Designing a minibinder against an antibiotic acetyltransferase

The target is an antibiotic acetyltransferase from Roseburia inulinivorans.

Target sequence: MVEVGDFTYGVPQINFIGHKNAYISIGRFCSFANGVKLFAGGEHHKEYVSTYPFSMFFNGRYKVGTHAEAKGPIIIGNDVWFGADAKVMSGVTIGDGAIIGAGAVVAKNIPPYAIVAGNPAKIISFRFDDETIKRLLDIKWWNWDYSMLDKAVPYIQSSNMEGLFSLYGCYTN

Starting binder sequence: MLDNEYTIIQEPEEPAKRWEFRVRIGSVERDVVVELEEPSDVVKLNVTYPAGGESLRVELIGASAN

Co-folded model of the target and the binder:
């Protein structure tokens, strides 16, 4: 099953391999550049004598074991930006506000607001300090309706964090 | 305004001739049936809709070898 939240855009390829554990959840306001691929399964058994999927071929001649599995679902948060040709492996959780560099291969969980790059992807920095990240995760602006967003977008599409945090008066100081 | 295009490559546990998907774009839901002359262990579904606010849900709800 694939679920994609409102306002997320792009042209990702989503690979399901097998029914069980083949789940992908993508939040709101995500951006997918061209060539992004999500692999919900298809991991061959590295612990078997052979990685070849005998049970998949030969018209059922070899019905033993399984040909592939998934490590678990792919869970992508909100406000995540994927650079061109990035790839995400099964069982990975990507936190809200993360940036996935072009050509990155994400095989481990990515914390919120991390910037990652490379193959395998490594954290190269965070977008903001820990206090700012915590406040953003508390207010969860990606869940606001249009009445709130209409006032907030001038701050969201800027560097004015304190303006955003002050806007509704009911969020942390 | 660009279109969203989600390419979904689905494989069942066993080859199937009849594949059923439940597709929801925003509040509109449709069941899509793909019937093949020969069993296949893979099907590719492209879902295209205007970018700009709609959610998507795609679920494989049935696959049969009939």
């Amino acid at each position: 099953m694939v679920e994609v939240g409102d306002f997320t855009y792009g042209v990702p390829q989503i690979n399901f391999i097998g029914h069980k554990n083949a789940y992908i959840s993508i939040g709101r306001f995500c951006s997918f550049a061209n060539g992004v691929k999500l692999f919900a399964g298809g991991e061959h058994h590295k612990e078997y004598v052979s990685t070849y999927p005998f049970s998949m071929f030969f018209n059922g001649r070899y019905k033993v074991g399984t040909h592939a599995e998934a490590k678990g679902p792919i869970i992508i948060g909100n406000d995540v930006w994927f650079g061109a040709d990035a790839k995400v492996m099964s069982g990975v959780t990507i936190g809200d506000g993360a940036i996935i560099g072009a050509g990155a291969v994400v095989a481990k969980n990515i914390p919120p607001y991390a910037i990652v790059a490379g193959n395998p992807a490594k954290i190269i920095s965070f977008r903001f300090d820990d206090e700012t990240i915590k406040r953003l995760l508390d207010i969860k602006w990606w869940n606001w309706d249009y009445s709130m967003l209409d006032k907030a977008v001038p701050y969201i599409q800027s560097s004015n964090m304190e303006g955003l945090f002050s806007l509704y008066g009911c969020y942390t100081n | 305004m660009l279109d969203n295009e989600y390419t979904i490559i689905q494989e069942p546990e066993e080859p199937a001739k009849r594949w059923e998907f439940r597709v929801r774009i925003g509040s509109v839901e449709r069941d899509v049936v793909v019937e093949l002359e020969e069993p296949s262990d893979v099907v590719k579904l492209n879902v295209t809709y205007p970018a700009g606010g709609e959610s998507l849900r795609v679920e494989l709800i049935g696959a049969s070898a009939n």

All structures and binding outcomes here are computed predictions, not measurements.

1. The first round makes the binder substitutions Glu5Tyr, Ile9Arg, Glu11Met and Leu60Val. Glu5, Ile9 and Glu11, on the binder's first strand, hydrogen-bond to the target's backbone and pack against its Val11, Gln13, Asn15 and Ile17; binder Leu60 makes no steady contact. Once these are introduced, the design is predicted to become a far weaker binder. No reliable pose emerges, perhaps because the strand pairing is disturbed. The starting design remains the parent, the design the next round builds on.

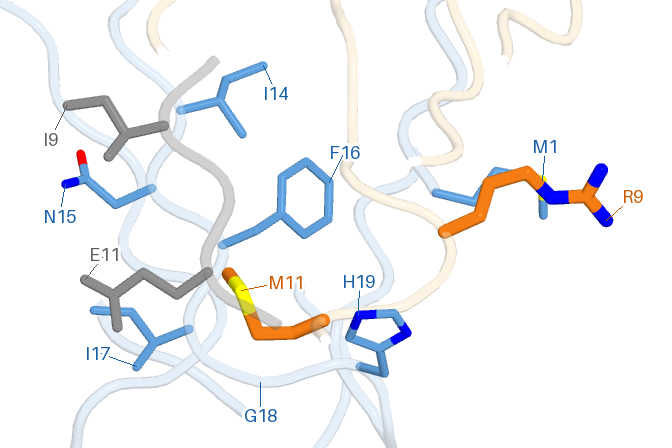
Ile9Arg and Glu11Met are overlaid on the parent's pose near target Asn15, Phe16 and Ile17, with old side chains gray, new ones orange and target residues blue. These views use one predicted model apiece and draw its polar contacts as dashes; the text goes by what most predictions agree on, which may be fewer bonds.

2. Tyr6Phe changes a first-strand ring lying against target Val4 and Pro12, and Ala51Arg a loop residue grazing target Tyr9. With both, predicted binding comes out stronger than for the parent, and they are kept. Phe6 holds the same contacts, while Arg51 now rests against target Tyr9. Removing a hydroxyl may suit the nonpolar patch, and a longer side chain may cover the target's ring better; either could account for the gain.

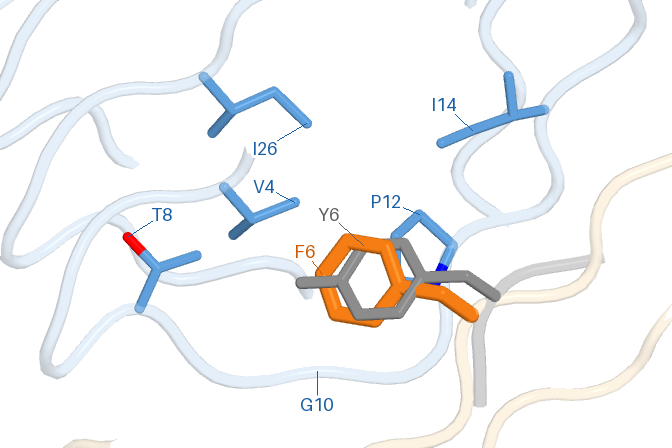
Tyr6Phe is shown with target Val4, Pro12 and Ile14.

3. Glu11Ser replaces a residue that bonds to the backbone of target Phe16 and Gly18 and leans on Ile17. Glu13Gln alters a loop residue brushing target Gly18 and His19. What the pair produces is far weaker predicted binding, and it is dropped. The binder cannot be placed with confidence; lost packing or lost negative charge may be responsible.

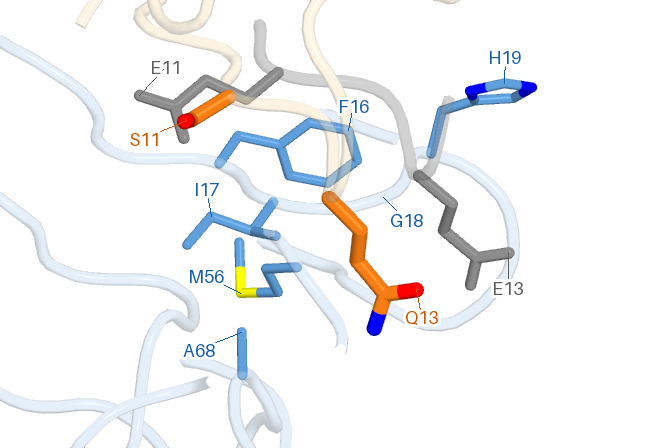
Glu11Ser and Glu13Gln appear beside target Phe16, Ile17, Gly18 and His19.

4. Next come Asp3Glu, Glu54Tyr and Glu59Lys. Asp3 has no steady partner, loop residue Glu54 skims target Gly5, Asp6 and Phe7, and Glu59, on the binder's fifth strand, meets target Met1. This variant is expected to bind far less tightly than the parent, which stays. Without a dependable pose, the contacts offer no explanation.

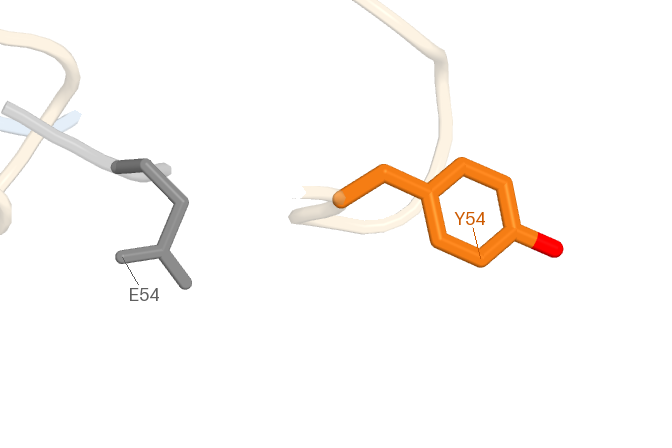
Glu54Tyr is overlaid on the parent's pose.

5. Glu5Asp, Glu13Gln, Arg51Asn and Leu56Ala alter residues whose target neighbours include Val11, His19, Tyr9 and Val4, respectively. Following these substitutions, the target is predicted to be bound far worse than by the parent, so none is kept. No convincing complex forms. Shortening three packing side chains is a plausible cause, though Glu13Gln, shared with round 3, is also suspect.

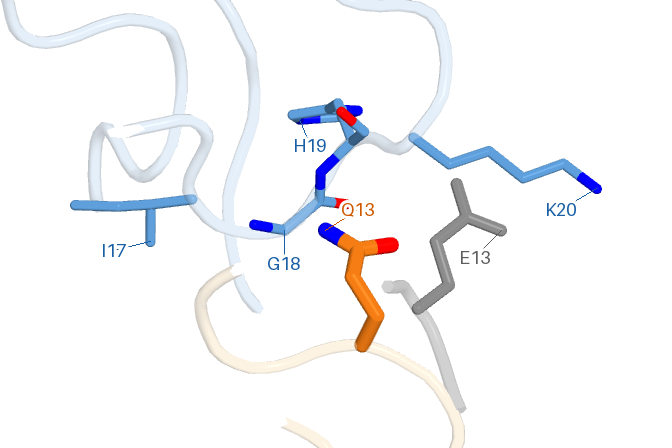
Glu13Gln is overlaid on the parent's pose near target Gly18, His19 and Lys20.

6. Gln10Ile and Glu11Gly change first-strand residues that pack against target Phe16 and Ile17, respectively. Once they are introduced, the modelled binder becomes a tighter one, and the new parent. Ile10 contacts target Phe16 and Lys20, while Gly11 keeps only the backbone bond to target Phe16. Binder Pro12 gains contact with target Met56, and binder Glu13 with target Gly18 and the His19 backbone. Nonpolar packing against the ring may help, as may a resettled loop.

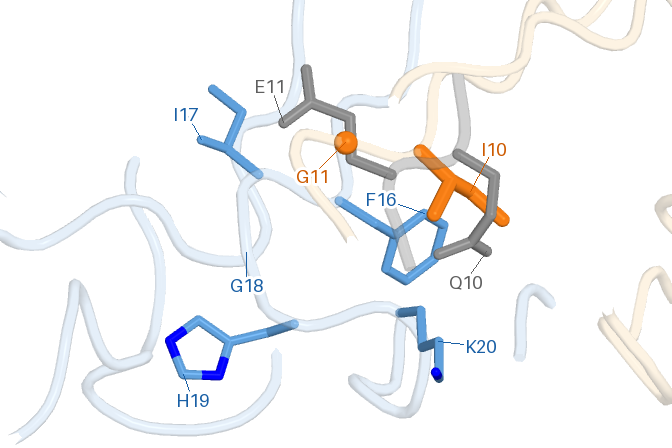
Gln10Ile and Glu11Gly are shown with target Phe16, Ile17 and Lys20.

7. Val58Gly and Glu59Arg fall on the fifth strand, where Val58 pairs with the backbone of target Val2 and Glu59 grazes target Met1. With these, computed binding comes out far weaker than for the parent, and both are discarded. The binder adopts another pose, with neither position in steady contact. Glycine may destabilize the strand, and the charge reversal may contribute.

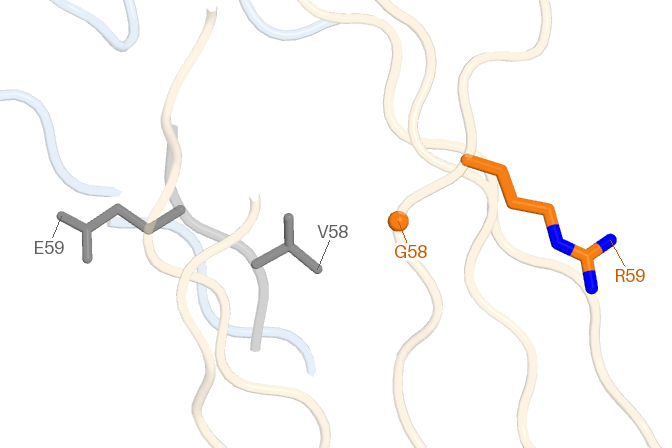
Val58Gly and Glu59Arg are shown with the parent overlaid on the variant's pose.

8. This round combines Glu5Arg, Ile10Val, Gly11Glu and Ala63Met. Glu5 contacts target Gly10 and Val11, Ile10 target Phe16 and Lys20, and Gly11 the target's Phe16 backbone; binder Ala63 has no steady partner. What the set produces is tighter predicted binding, and it is carried forward. Arg5 preserves its position's contacts, Val10 only brushes target Phe16, and Met63 stays unengaged. Glu11 recovers target Ile17 and the Gly18 backbone, although binder Pro12 and Glu13 lose contacts. Longer strand pairing may outweigh those losses, but no substitution is isolated.

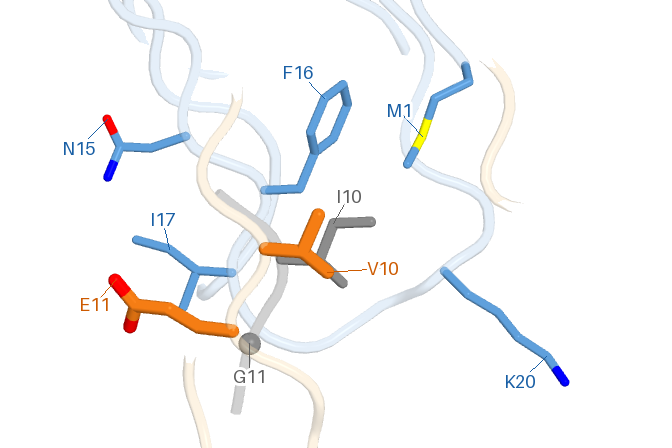
Gly11Glu and Ile10Val appear beside target Phe16, Ile17 and Lys20.

9. Ile8Ser replaces a first-strand side chain nestled against target Val2 and Phe16, and Gly52Ser a loop residue just touching target Phe7. The variant is expected to bind far less tightly than the parent and is set aside. No trustworthy pose results. Serine is probably too small and polar for position 8, though the loop may also need its glycine.

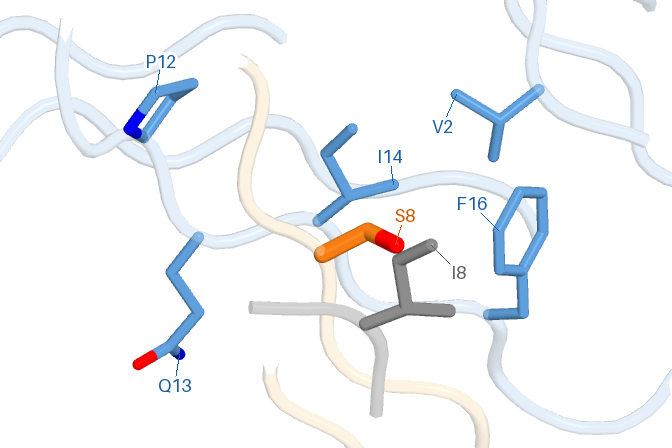
Ile8Ser is overlaid on the parent's pose near target Val2, Ile14 and Phe16.

10. Ile8Thr changes the same contact with target Val2 and Phe16, alongside Leu60Thr, at a position with no steady target partner. Following these, the target is predicted to be bound far worse, and the parent stands. Again the pose is uncertain. Threonine keeps isoleucine's branching but is smaller and polar, suggesting a need for nonpolar bulk, although Leu60Thr could affect the binder's fold.

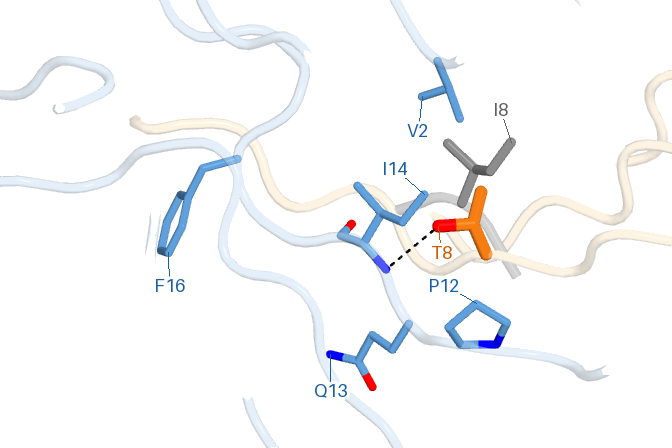
Ile8Thr is shown with target Val2, Ile14 and Phe16.

11. Glu11Arg, Tyr49Val and Leu56Met come together. Glu11 lies against target Ile17, while binder Leu56 packs against target Val4, which binder Tyr49 grazes. Once they are introduced, the design becomes a far weaker binder in the prediction and is dropped. Arg11 keeps its backbone bonds but loses target Ile17, Val49 loses contact, and Met56 holds its own. Binder Val10 and Val58 gain packing, but Arg5 and Arg51 come off target Val11 and Tyr9. These scattered losses may explain the decline.

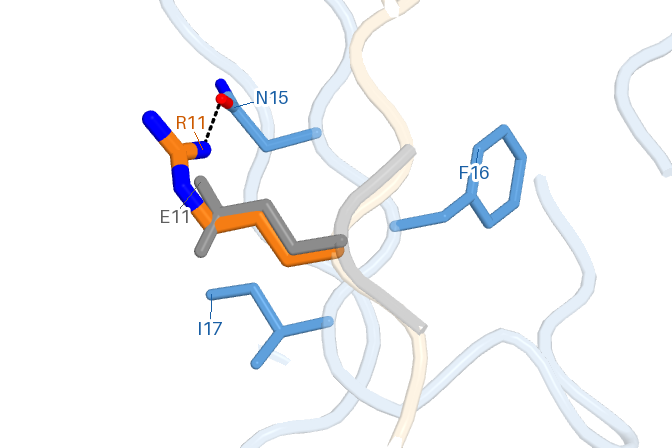
Glu11Arg appears beside target Asn15, Phe16 and Ile17.

12. Glu11Ile and Glu59Gln remove charges from side chains resting on target Ile17 and Met1, respectively. With them, predicted binding comes out about equal to that of the parent, which is retained. Both positions keep their contacts; binder Phe6 and Ile8 gain target Ile14, and Ile8 leaves target Val2. Neither negative charge appears essential.

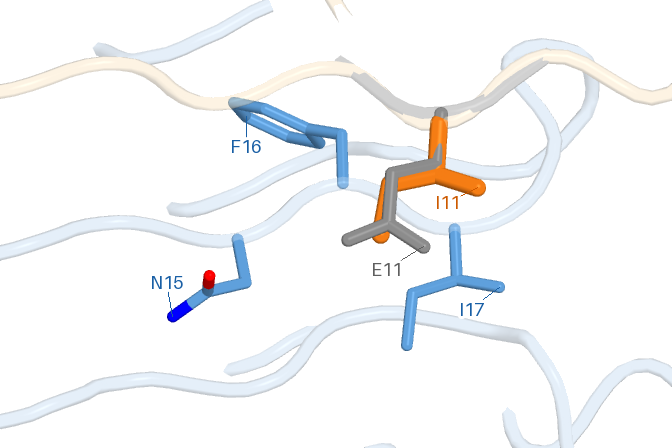
Glu11Ile is shown with target Asn15, Phe16 and Ile17.

13. Met1Leu changes the binder's first residue, which lacks steady target contact, and Glu59Asn the residue beside the target's own Met1. What they produce is essentially unaltered predicted binding, so the parent stays. Leu1 remains unengaged and Asn59 still meets target Met1, suggesting that a shorter, neutral side chain suffices.

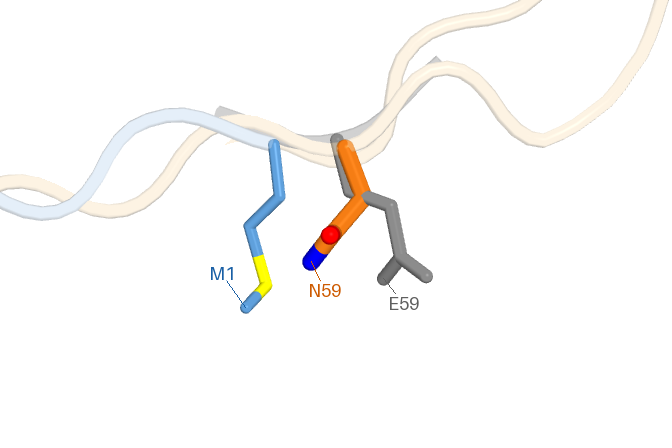
Glu59Asn appears beside target Met1.

14. Ile8Pro alters the residue packed against target Val2 and Phe16, and Glu54Arg the one skimming target Gly5, Asp6 and Phe7. This variant is expected to bind far less tightly than the parent and is discarded. It finds no reliable pose. Proline lacks a backbone NH and fits strands poorly, making it the likelier cause, though Glu54Arg cannot be excluded.

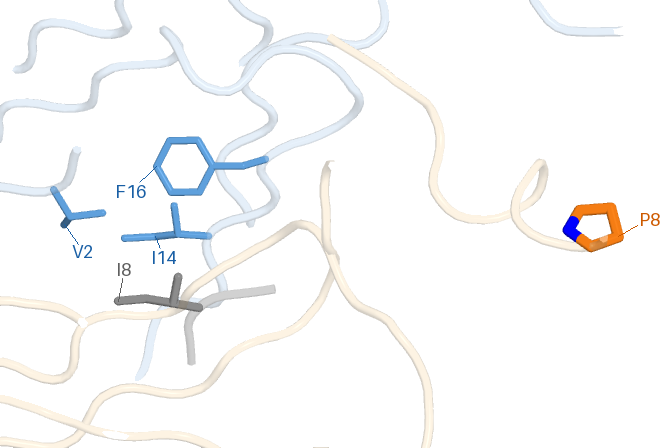
Ile8Pro is overlaid on the parent's pose near target Val2, Ile14 and Phe16.

15. Pro12Ala, Glu54Leu and Asn66Ser all lie in binder loops. Pro12 grazes target Gly18, Glu54 brushes target Gly5 through Phe7, and binder Asn66 has no steady partner. Following these, the target is predicted to be bound better, and the variant becomes the parent. The new residues make little or no contact. However, binder Phe6 and Ile8 gain target Ile14, and binder Val10 gains target Phe16, while Ile8 leaves target Val2 and binder Ser55 loses its bond to target Asp6. The benefit may be indirect, through a reseated first strand.

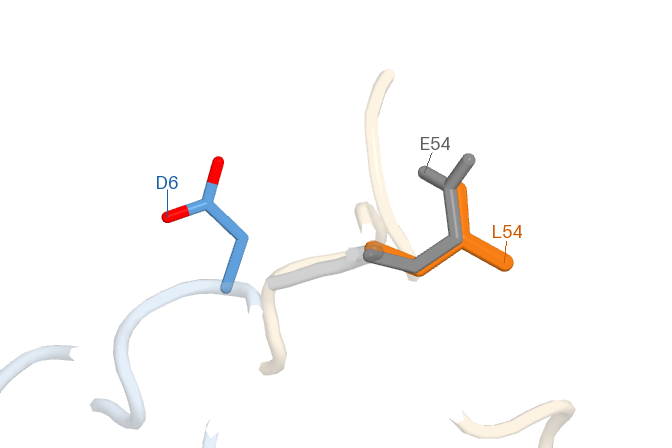
Glu54Leu is shown with target Asp6.

16. Glu11Arg, Arg51Leu and Glu59Ser replace residues packed against target Ile17, Tyr9 and Met1, respectively, and Gly53Val one grazing target Asp6 and Phe7. Once they are introduced, the modelled binder becomes a weaker one, and none is kept. Leu51 retains target Tyr9 and Val53 settles against target Phe7, but Ser59 hardly reaches target Met1. Arg11 again loses target Ile17, which may be part of the cost.

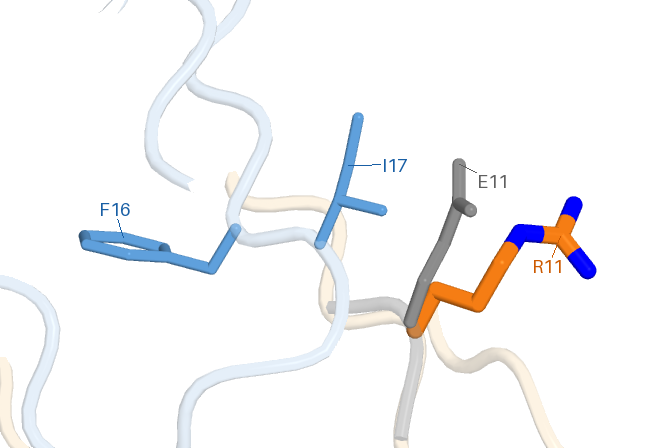
Glu11Arg appears beside target Phe16 and Ile17.

17. Phe6Tyr restores a hydroxyl to the ring touching target Val4, Pro12 and Ile14, and Ile9Val shortens the side chain lying over target Gln13 and Asn15. The variant is expected to bind less tightly than the parent, which stands. Both positions keep their partners, but binder Ile8 loses target Ile14. As in round 2, a preference for phenylalanine fits, though neither round isolates it.

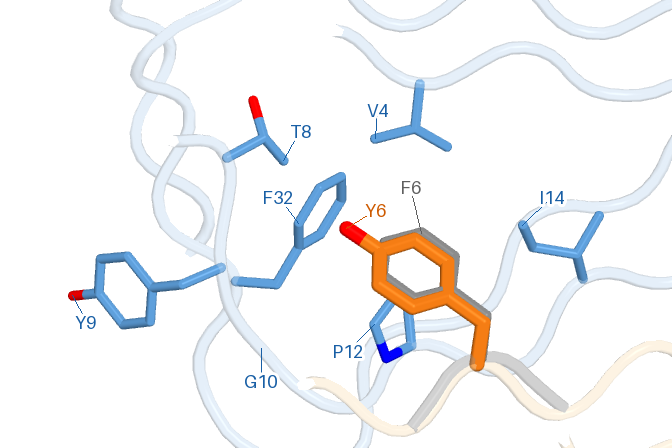
Phe6Tyr is shown with target Val4, Pro12 and Ile14.

The best design comes from round 15 and is predicted to bind far better than the start. It carries Glu5Arg, Tyr6Phe, Gln10Val, Pro12Ala, Ala51Arg, Glu54Leu, Ala63Met and Asn66Ser.

Final binder sequence: MLDNRFTIIVEAEEPAKRWEFRVRIGSVERDVVVELEEPSDVVKLNVTYPRGGLSLRVELIGMSAS

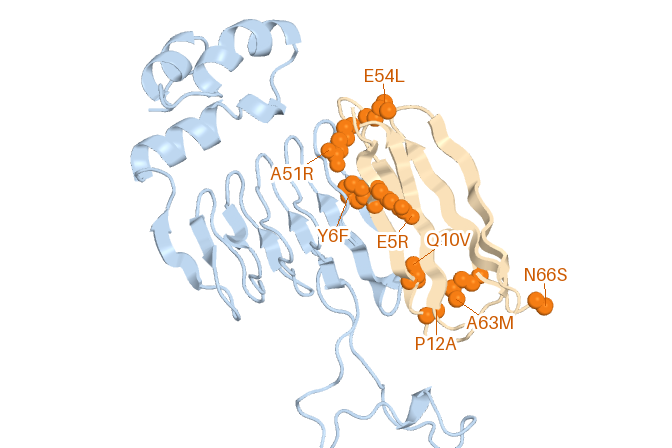
The final complex shows the target in pale blue and the binder in pale orange, with side chains that differ from the start as orange spheres.

The predictions favor a binder that pairs backbones with the target along two strands: binder positions 4 to 11 with target Thr8 to Gly18, and binder positions 56 to 58 with target Val2 to Val4. Since substitutions always come in groups, side-chain preferences are inferences. On the first strand, they point to nonpolar Phe6, Ile8 and Val10 against target Val4, Pro12, Ile14 and Phe16, with binder Ile9 over target Gln13 and Asn15. Position 11 accepts glutamate or isoleucine against target Ile17.

Elsewhere, the favored design sets Arg51 against target Tyr9, Leu56 against target Val4 and Val58 against target Val2, with binder Arg57 salt-bridged to target Glu3. Binder position 59 tolerates glutamate, glutamine or asparagine. The binder changes to avoid are those that accompany weaker predicted binding: small polar residues or proline at 8, arginine at 11, glutamine at 13, glycine at 58 and positive charge at 59.